Side-chain changes in a nanobody against phosphoribosylglycinamide formyltransferase

The starting design was a nanobody modelled against a bacterial phosphoribosylglycinamide formyltransferase, with all three CDR loops gathered around one target helix. Structures and shifts in binding alike came from computed predictions of each variant's interface, and none was measured.

Target sequence: MSEQQIERVRRLCLALPETSEKLSHGEPTFFVVKKVFVMFANNHHDDGRIAVWLPVPPGAQPALIASSPEAYFRPPYVGHRGWVGIELGRISDDDLNYHIQVAWELIAPKRLLARRDNLP

Starting nanobody: QVQLQESGGGLVQPGSSLRLSCAASGFTDDESISHWVRQAPGKGPEWVSIILEYNGGTNYATSVKGRFSISRDNPSKTLYLQMNSLRPEDSAVYYCARVVKDEDDNDPIPPFTVYRGQGTQVTVSS

The two are predicted to dock like this:
Amino acid sequence: MSEQQIERVRRLCLALPETSEKLSHGEPTFFVVKKVFVMFANNHHDDGRIAVWLPVPPGAQPALIASSPEAYFRPPYVGHRGWVGIELGRISDDDLNYHIQVAWELIAPKRLLARRDNLP
Amino acid sequence: QVQLQESGGGLVQPGSSLRLSCAASGFTDDESISHWVRQAPGKGPEWVSIILEYNGGTNYATSVKGRFSISRDNPSKTLYLQMNSLRPEDSAVYYCARVVKDEDDNDPIPPFTVYRGQGTQVTVSS
């Protein structure tokens, strides 16, 4: 279950330009260049979730939670910055990939956006 | 200096179409994410649609998928939202928004600056 979900997240994150993965506080964490754009969170503080935490456009966190509270939640630590948590078992691959691509674009430096003809 | 101006709203009947426009001026950064948000009276903001700068990919809130279409004209820097098959629950003030990031910030989770206009009212009523 969680191994399938981390492999799914890993595949989608690492397909984007200049991304990498390392452990941060014991969890897989994904970077574009040197900045985090996706955090994997497996049962964080016994919350029973297998999730990612990622940035969304400002204002989108409360809207996503209100529209699909079974899938979206306010994560700890980064939720105050407007990031959203996503229950991986409750989201399609297409929607997850969309959120990961948005997160990458929010964080990626300008030079990568100008050269993004290499869409995976 | 930076300005966004929404237009194209109005009062229409259910089943009608409207096309919203968002003109941008004063931006020096053309690589920001562009999206539409709406807010009905007494409700929190709801994102509606987004268009990615890096690949032109689009996505929509579940409530509008198949009825709304976002597009962008890069030479004019104009963002559009085509709204078809309008319903009373689509009534809201619609805002375009742009998110700008601070590339010089050393924080691994940097803050964002959001620009949005004053909005354009869409009212769908029989």
């Amino acid at each position: 279950m969680s191994e399938q979900q981390i492999e799914r997240v890993r595949r989608l994150c690492l397909a984007l330009p200049e991304t990498s993965e390392k452990l941060s506080h014991g969890e897989p964490t994904f970077f574009v260049v040197k900045k985090v754009f996706v955090m994997f969170a497996n049962n964080h503080h016994d919350d029973g979730r297998i999730a990612v935490w990622l940035p969304v456009p400002p204002g989108a966190q409360p809207a996503l939670i209100a529209s699909s509270p079974e899938a979206y939640f306010r994560p700890p630590y980064v939720g105050h910055r407007g990031w959203v948590g996503i229950e991986l078992g409750r989201i399609s691959d297409d929607d997850l990939n969309y959120h990961i691509q948005v997160a990458w674009e929010l964080i990626a430096p300008k030079r990568l956006l100008a050269r993004r003809d290499n869409l995976p | 200096q930076v300005q966004l101006q929404e237009s194209g709203g109005g009062l229409v009947q259910p089943g009608s179409s409207l096309r919203l426009s968002c003109a941008a001026s004063g931006f020096t950064d053309d690589e920001s994410i562009s999206h539409w948000v709406r807010q009905a009276p007494g409700k929190g903001p709801e994102w509606v649609s987004i268009i990615l700068e890096y690949n032109g990919g689009t996505n929509y809130a579940t409530s509008v998928k198949g009825r709304f279409s976002i597009s962008r004209d890069n030479p004019s820097k104009t963002l559009y939202l085509q709204m078809n098959s309008l319903r009373p629950e689509d009534s809201a003030v619609y805002y375009c928004a742009r998110v700008v990031k601070d590339e010089d910030d050393n924080d691994p989770i940097p803050p964002f600056t959001v620009y949005r206009g004053q909005g354009t009212q869409v009212t769908v009523s029989s």

Numbering ran sequentially along each chain, not by an antibody scheme. The binder's Ile33, Ile50, Leu52 and Tyr54 lay along the helix bearing target Gln101, Val102, Glu105 and Leu106. CDR3 covered the end of that helix and reached across to target Lys35, Val36 and Arg81. This nanobody served as the first working design.

The first mutant, Asp29→Ser in CDR1, left predicted affinity about the same. The aspartate had rested against target Lys110, while serine found no lasting partner, so the contact appeared dispensable. Asp29 stayed.

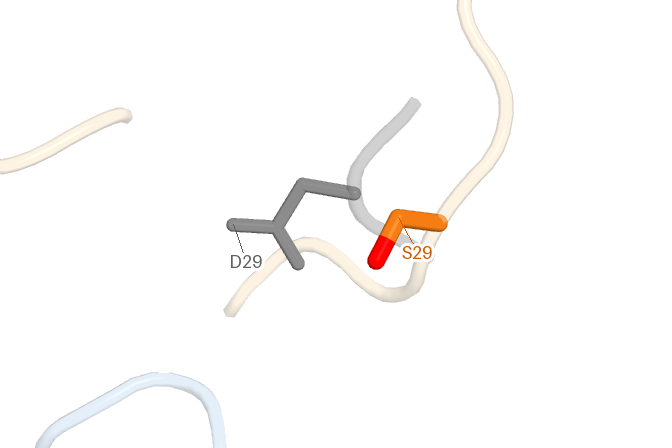
Asp29→Ser, with the old binder overlaid on the new pose, the old side chain gray and the new orange; target residues, blue in close-ups, are too distant to appear here. Only one of the repeated predictions is pictured each time, with dashes for its possible hydrogen bonds; only those that persist from model to model count as bonds in the text.

Ile33→Val in CDR1 and Tyr54→Phe in CDR2 together gave a predicted gain. Valine kept the contacts with target Glu105 and Leu106. Phenylalanine gave up tyrosine's hydrogen bond to target Gln101 and its contacts with Arg116 and Leu119, but stayed against Gln101, Trp104 and Glu105 and reached Leu16. A less polar ring may have suited that leucine and tryptophan, though neither change could be credited alone. Both entered the working design.

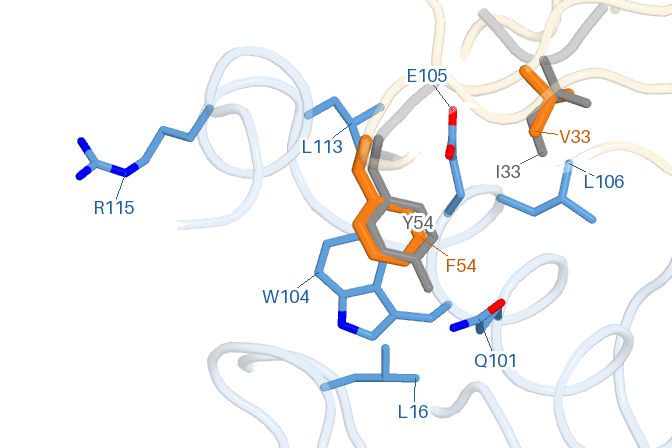
Ile33→Val and Tyr54→Phe, with target Leu16, Gln101, Trp104, Glu105 and Leu106.

Pairing Leu52→Val in CDR2 with Asp102→Thr in CDR3 brought a large predicted loss. The leucine had covered target Gln101, Val102 and Glu105, whereas the aspartate had no stable contact. Shortening the leucine was thus the likelier cause, but the mutant could not be placed reliably on the target. Neither change was kept.

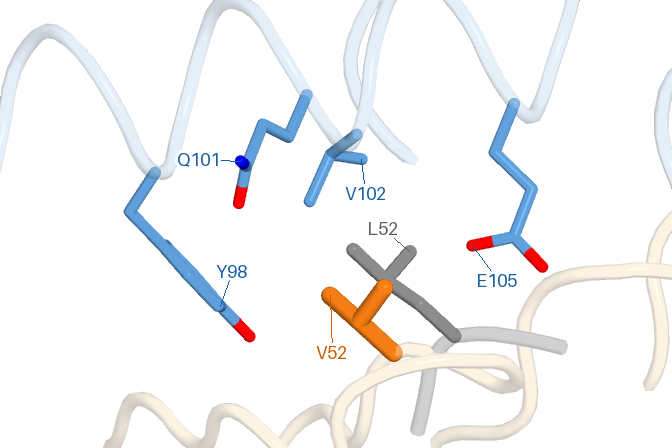
Leu52→Val, with target Tyr98, Gln101, Val102 and Glu105.

Val99→Leu in CDR3 was predicted to weaken binding and was dropped. Valine had touched target Leu106, and leucine reached Pro58 as well, but binder Ile109 lost contact with target Met39. The extra bulk may have nudged the rest of the loop.

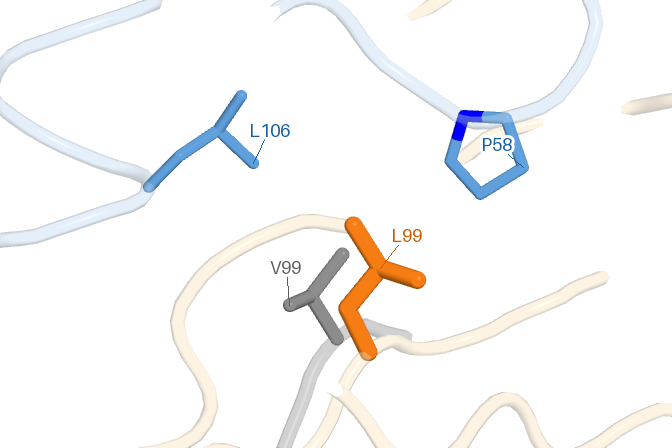
Val99→Leu, with target Pro58 and Leu106.

The mutant carrying Leu52→Arg and, in CDR3, Ile109→Trp was predicted to bind far more weakly and was set aside. It yielded no dependable pose. Arginine brought a charge where leucine had met the target helix, and tryptophan may have been too large for isoleucine's place among target Val36, Met39, Val78 and Trp83. Either could have been responsible.

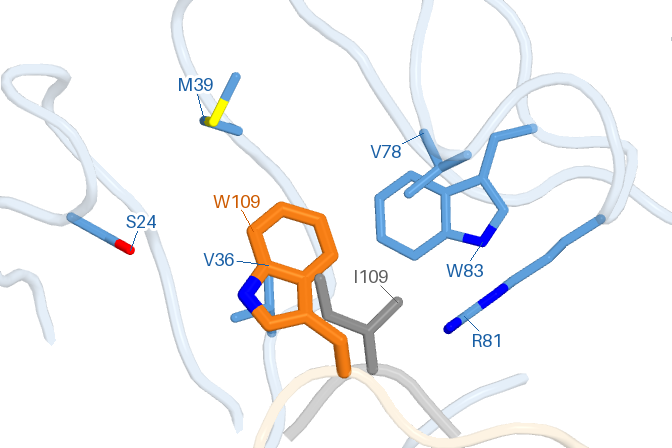
Ile109→Trp, with target Val36, Met39, Val78, Arg81 and Trp83.

With Ile50→Val in CDR2, predicted affinity was essentially unchanged. Isoleucine had touched target Pro57, Tyr98 and Val102, and valine retained only Tyr98. Binder Val33 picked up the contact with Pro57, perhaps compensating. The working design kept Ile50.

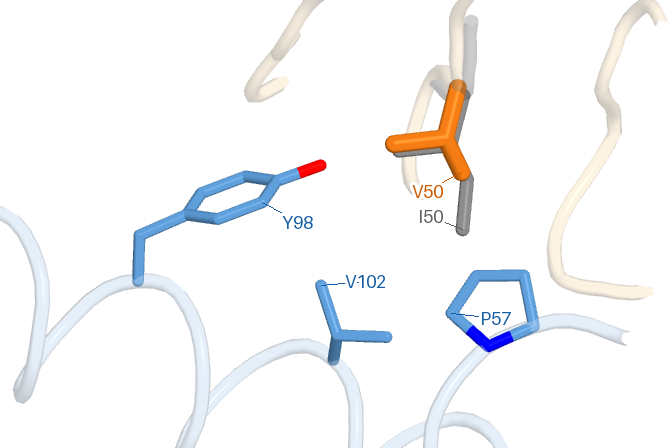
Ile50→Val, with target Pro57, Tyr98 and Val102.

Ser32→Leu in CDR1, combined with Leu52→Trp, was predicted to weaken binding greatly. Both original residues had lain against target Glu105, so two larger side chains may have crowded the helix. Without a trustworthy pose this remained conjecture, and the pair was discarded.

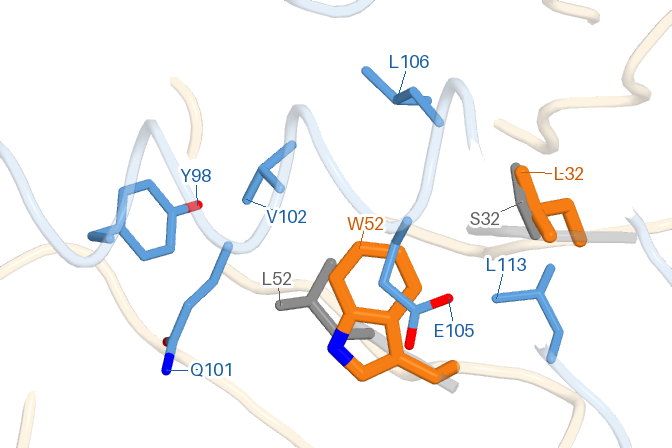
Ser32→Leu and Leu52→Trp, with target Gln101, Val102, Glu105 and Leu106.

For Ser32→Gly with Val99→Asp, predicted affinity was much lower, and no arrangement of the complex was convincing. Glycine removed a side chain beside target Glu105, while aspartate put a charge where valine had met target Leu106. Burying that charge was a plausible cost, although the two effects were not separated. Neither change went forward.

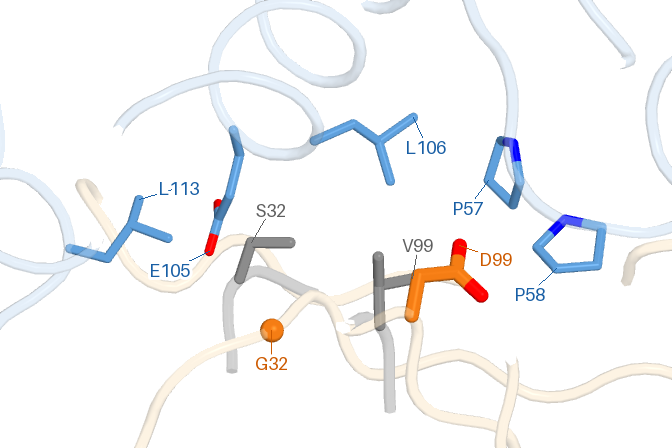
Ser32→Gly and Val99→Asp, with target Pro57, Pro58, Glu105 and Leu106.

Leu52→Asn, made alone, produced a predicted loss. The binder shifted, and position 52 left target Gln101, Val102 and Glu105 to touch Leu113 and hydrogen-bond to its backbone. New contacts formed, including a salt bridge from binder Asp29 to target Lys110, but binder Val33 and Phe54 parted from target Leu106 and Trp104, respectively. The nonpolar leucine seemed to hold the binder in register on the helix, and it was retained.

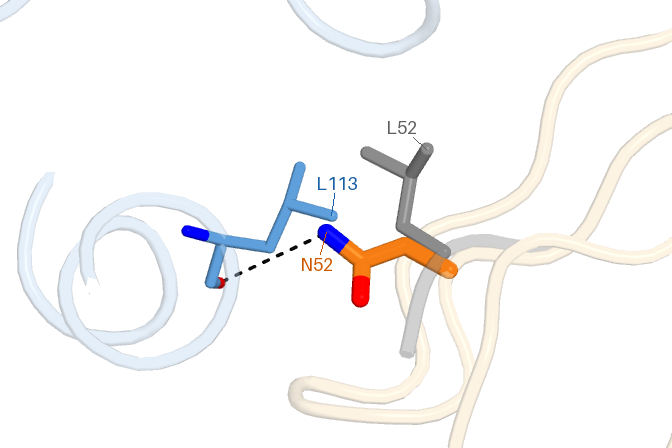
Leu52→Asn, with target Leu113 and the old binder overlaid on the new pose.

The Phe54→Lys mutant was predicted to bind more weakly. The backbone hydrogen bond to target Glu105 survived, but the ring's packing against Leu16, Gln101, Trp104 and Glu105 gave way to a contact with target Leu119. A flexible, charged chain was probably a poor substitute for a broad aromatic face. Phe54 stayed.

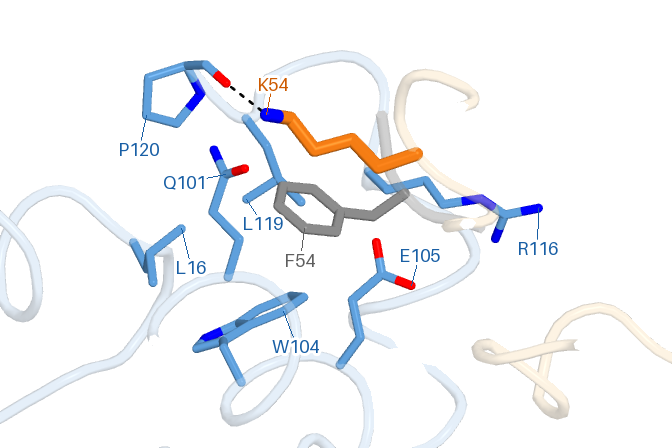
Phe54→Lys, with target Leu16, Gln101, Trp104, Glu105 and Leu119.

Val33→Tyr lowered predicted affinity and was not adopted. Tyrosine touched target Glu105 and Leu106 as valine had, and binder Glu31 gained a salt bridge to target Lys110. However, binder Lys101 lost its hydrogen bond to the target Leu106 backbone, and binder Ile109 left target Met39. The large ring may have displaced CDR3.

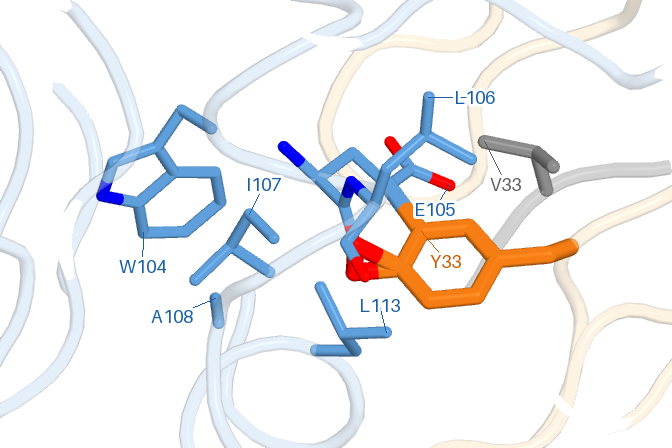
Val33→Tyr, with target Trp104, Glu105, Leu106 and Ile107.

Asn55→Asp in CDR2 led to a predicted loss. Both side chains only grazed target Gln101, and binder Phe54 even gained a contact with target Arg116, so the contacts did not explain the result. Added negative charge in a loop bound to target Glu105 was one possible cause. Asn55 remained.

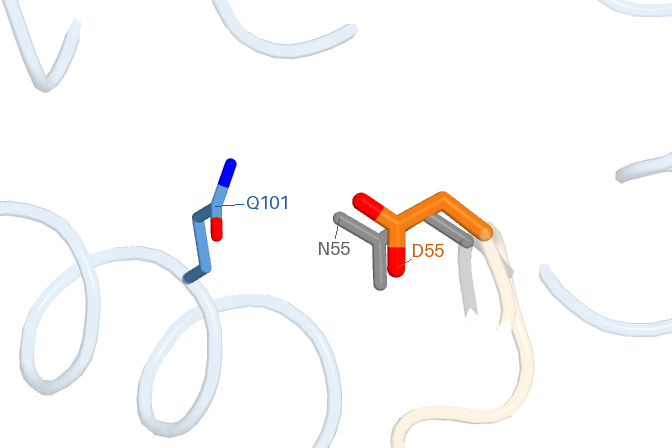
Asn55→Asp, with target Gln101.

Ser32→Arg gave a large predicted gain and joined the working design. Serine had simply touched target Glu105. Arginine lay against target Glu105, Leu106 and Leu113 and hydrogen-bonded to the backbone of Glu105, Leu106 and Ala108. These residues lay at the C-terminal end of the helix, where exposed carbonyl oxygens generally welcome a positively charged donor, so arginine probably acted as a cap. Binder Lys101 ceded its bonds to the target Glu105 and Leu106 backbone and bonded to that of Ile107.

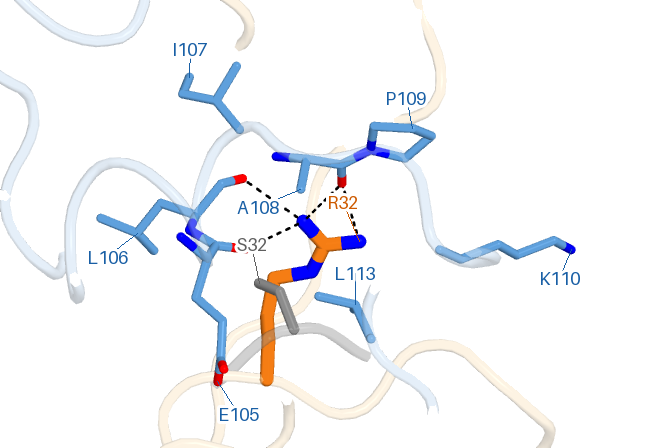
Ser32→Arg, with target Glu105, Leu106, Ile107, Ala108 and Leu113.

Asn55→Asp, repeated with Arg32 present, was predicted to weaken binding sharply and was again left out. Position 55 stayed peripheral, brushing target Arg116 instead of Gln101 and Arg115. Elsewhere, binder Phe54 lost target Gln101, and the CDR3 backbone lost hydrogen bonds to target Lys35 and Arg81. The two results suggested a penalty for negative charge here, though local contacts did not account for its size.

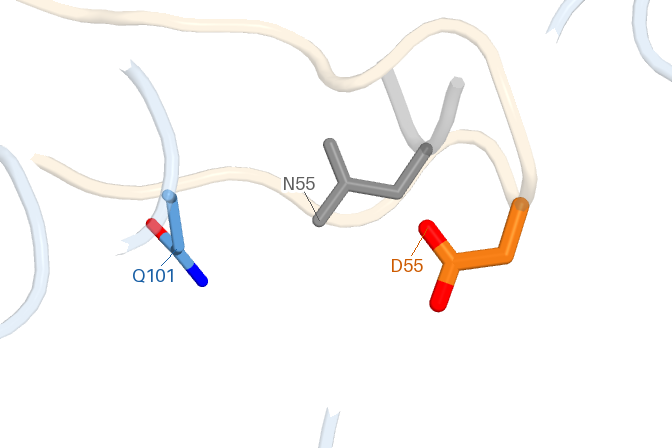
Asn55→Asp in the Arg32 background, with target Gln101.

Asp29→Val made no appreciable difference to predicted binding. The aspartate had by then formed a salt bridge with target Lys110, which valine replaced with simple packing. Exposed salt bridges often contribute little, a reading that also fitted the earlier serine. Asp29 was left in place.

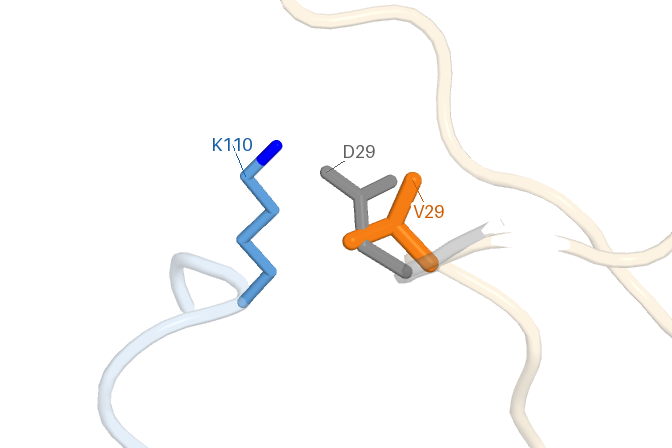
Asp29→Val, with target Lys110.

With Phe112→Leu in CDR3, the nanobody was predicted to bind more tightly. Phenylalanine had touched target Pro58, Leu106 and Ile107, whereas leucine touched only Leu106, and binder Lys101 lost its hydrogen bond to target Ile107. In exchange, binder Glu103 settled against target Pro109 and Lys110 and bonded to the latter's backbone. The smaller side chain may have let the loop seat differently. The change was kept.

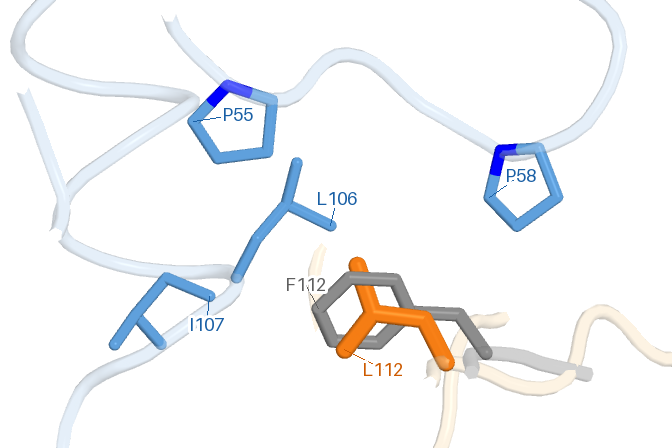
Phe112→Leu, with target Pro55, Pro58, Leu106 and Ile107.

The best design of the series therefore carried Ser32→Arg, Ile33→Val, Tyr54→Phe and Phe112→Leu. Its interface was modelled with confidence, and its predicted affinity was far higher than that of the start.

Final nanobody: QVQLQESGGGLVQPGSSLRLSCAASGFTDDERVSHWVRQAPGKGPEWVSIILEFNGGTNYATSVKGRFSISRDNPSKTLYLQMNSLRPEDSAVYYCARVVKDEDDNDPIPPLTVYRGQGTQVTVSS

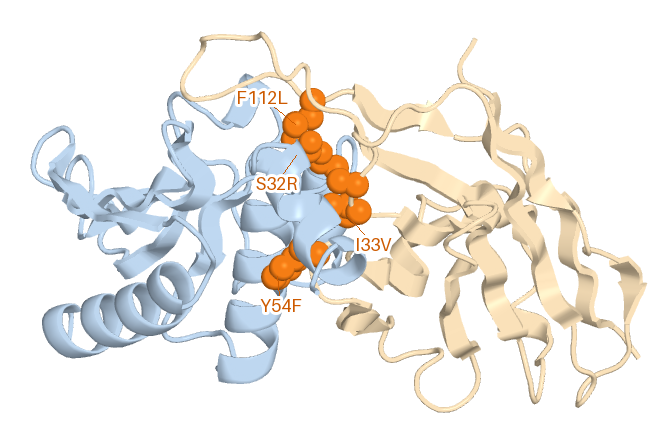
The whole final complex, with the target pale blue, the binder pale orange and the side chains that differ from the start as orange spheres.

The predictions favored a binder that covered the target helix from Gln101 to Ile107 and capped its end. On the binder, that meant arginine at 32, leucine at 52, an aromatic ring at 54, and compact aliphatic side chains at 33, 99 and 112. Binder Ile109 occupied a second nonpolar patch around target Val36 and Trp83, though it was never varied alone. Binder position 29 was tolerant, and 50 accepted valine. The predictions argued against extra bulk at binder positions 33 and 99, a polar residue at 52, lysine at 54 and aspartate at 55.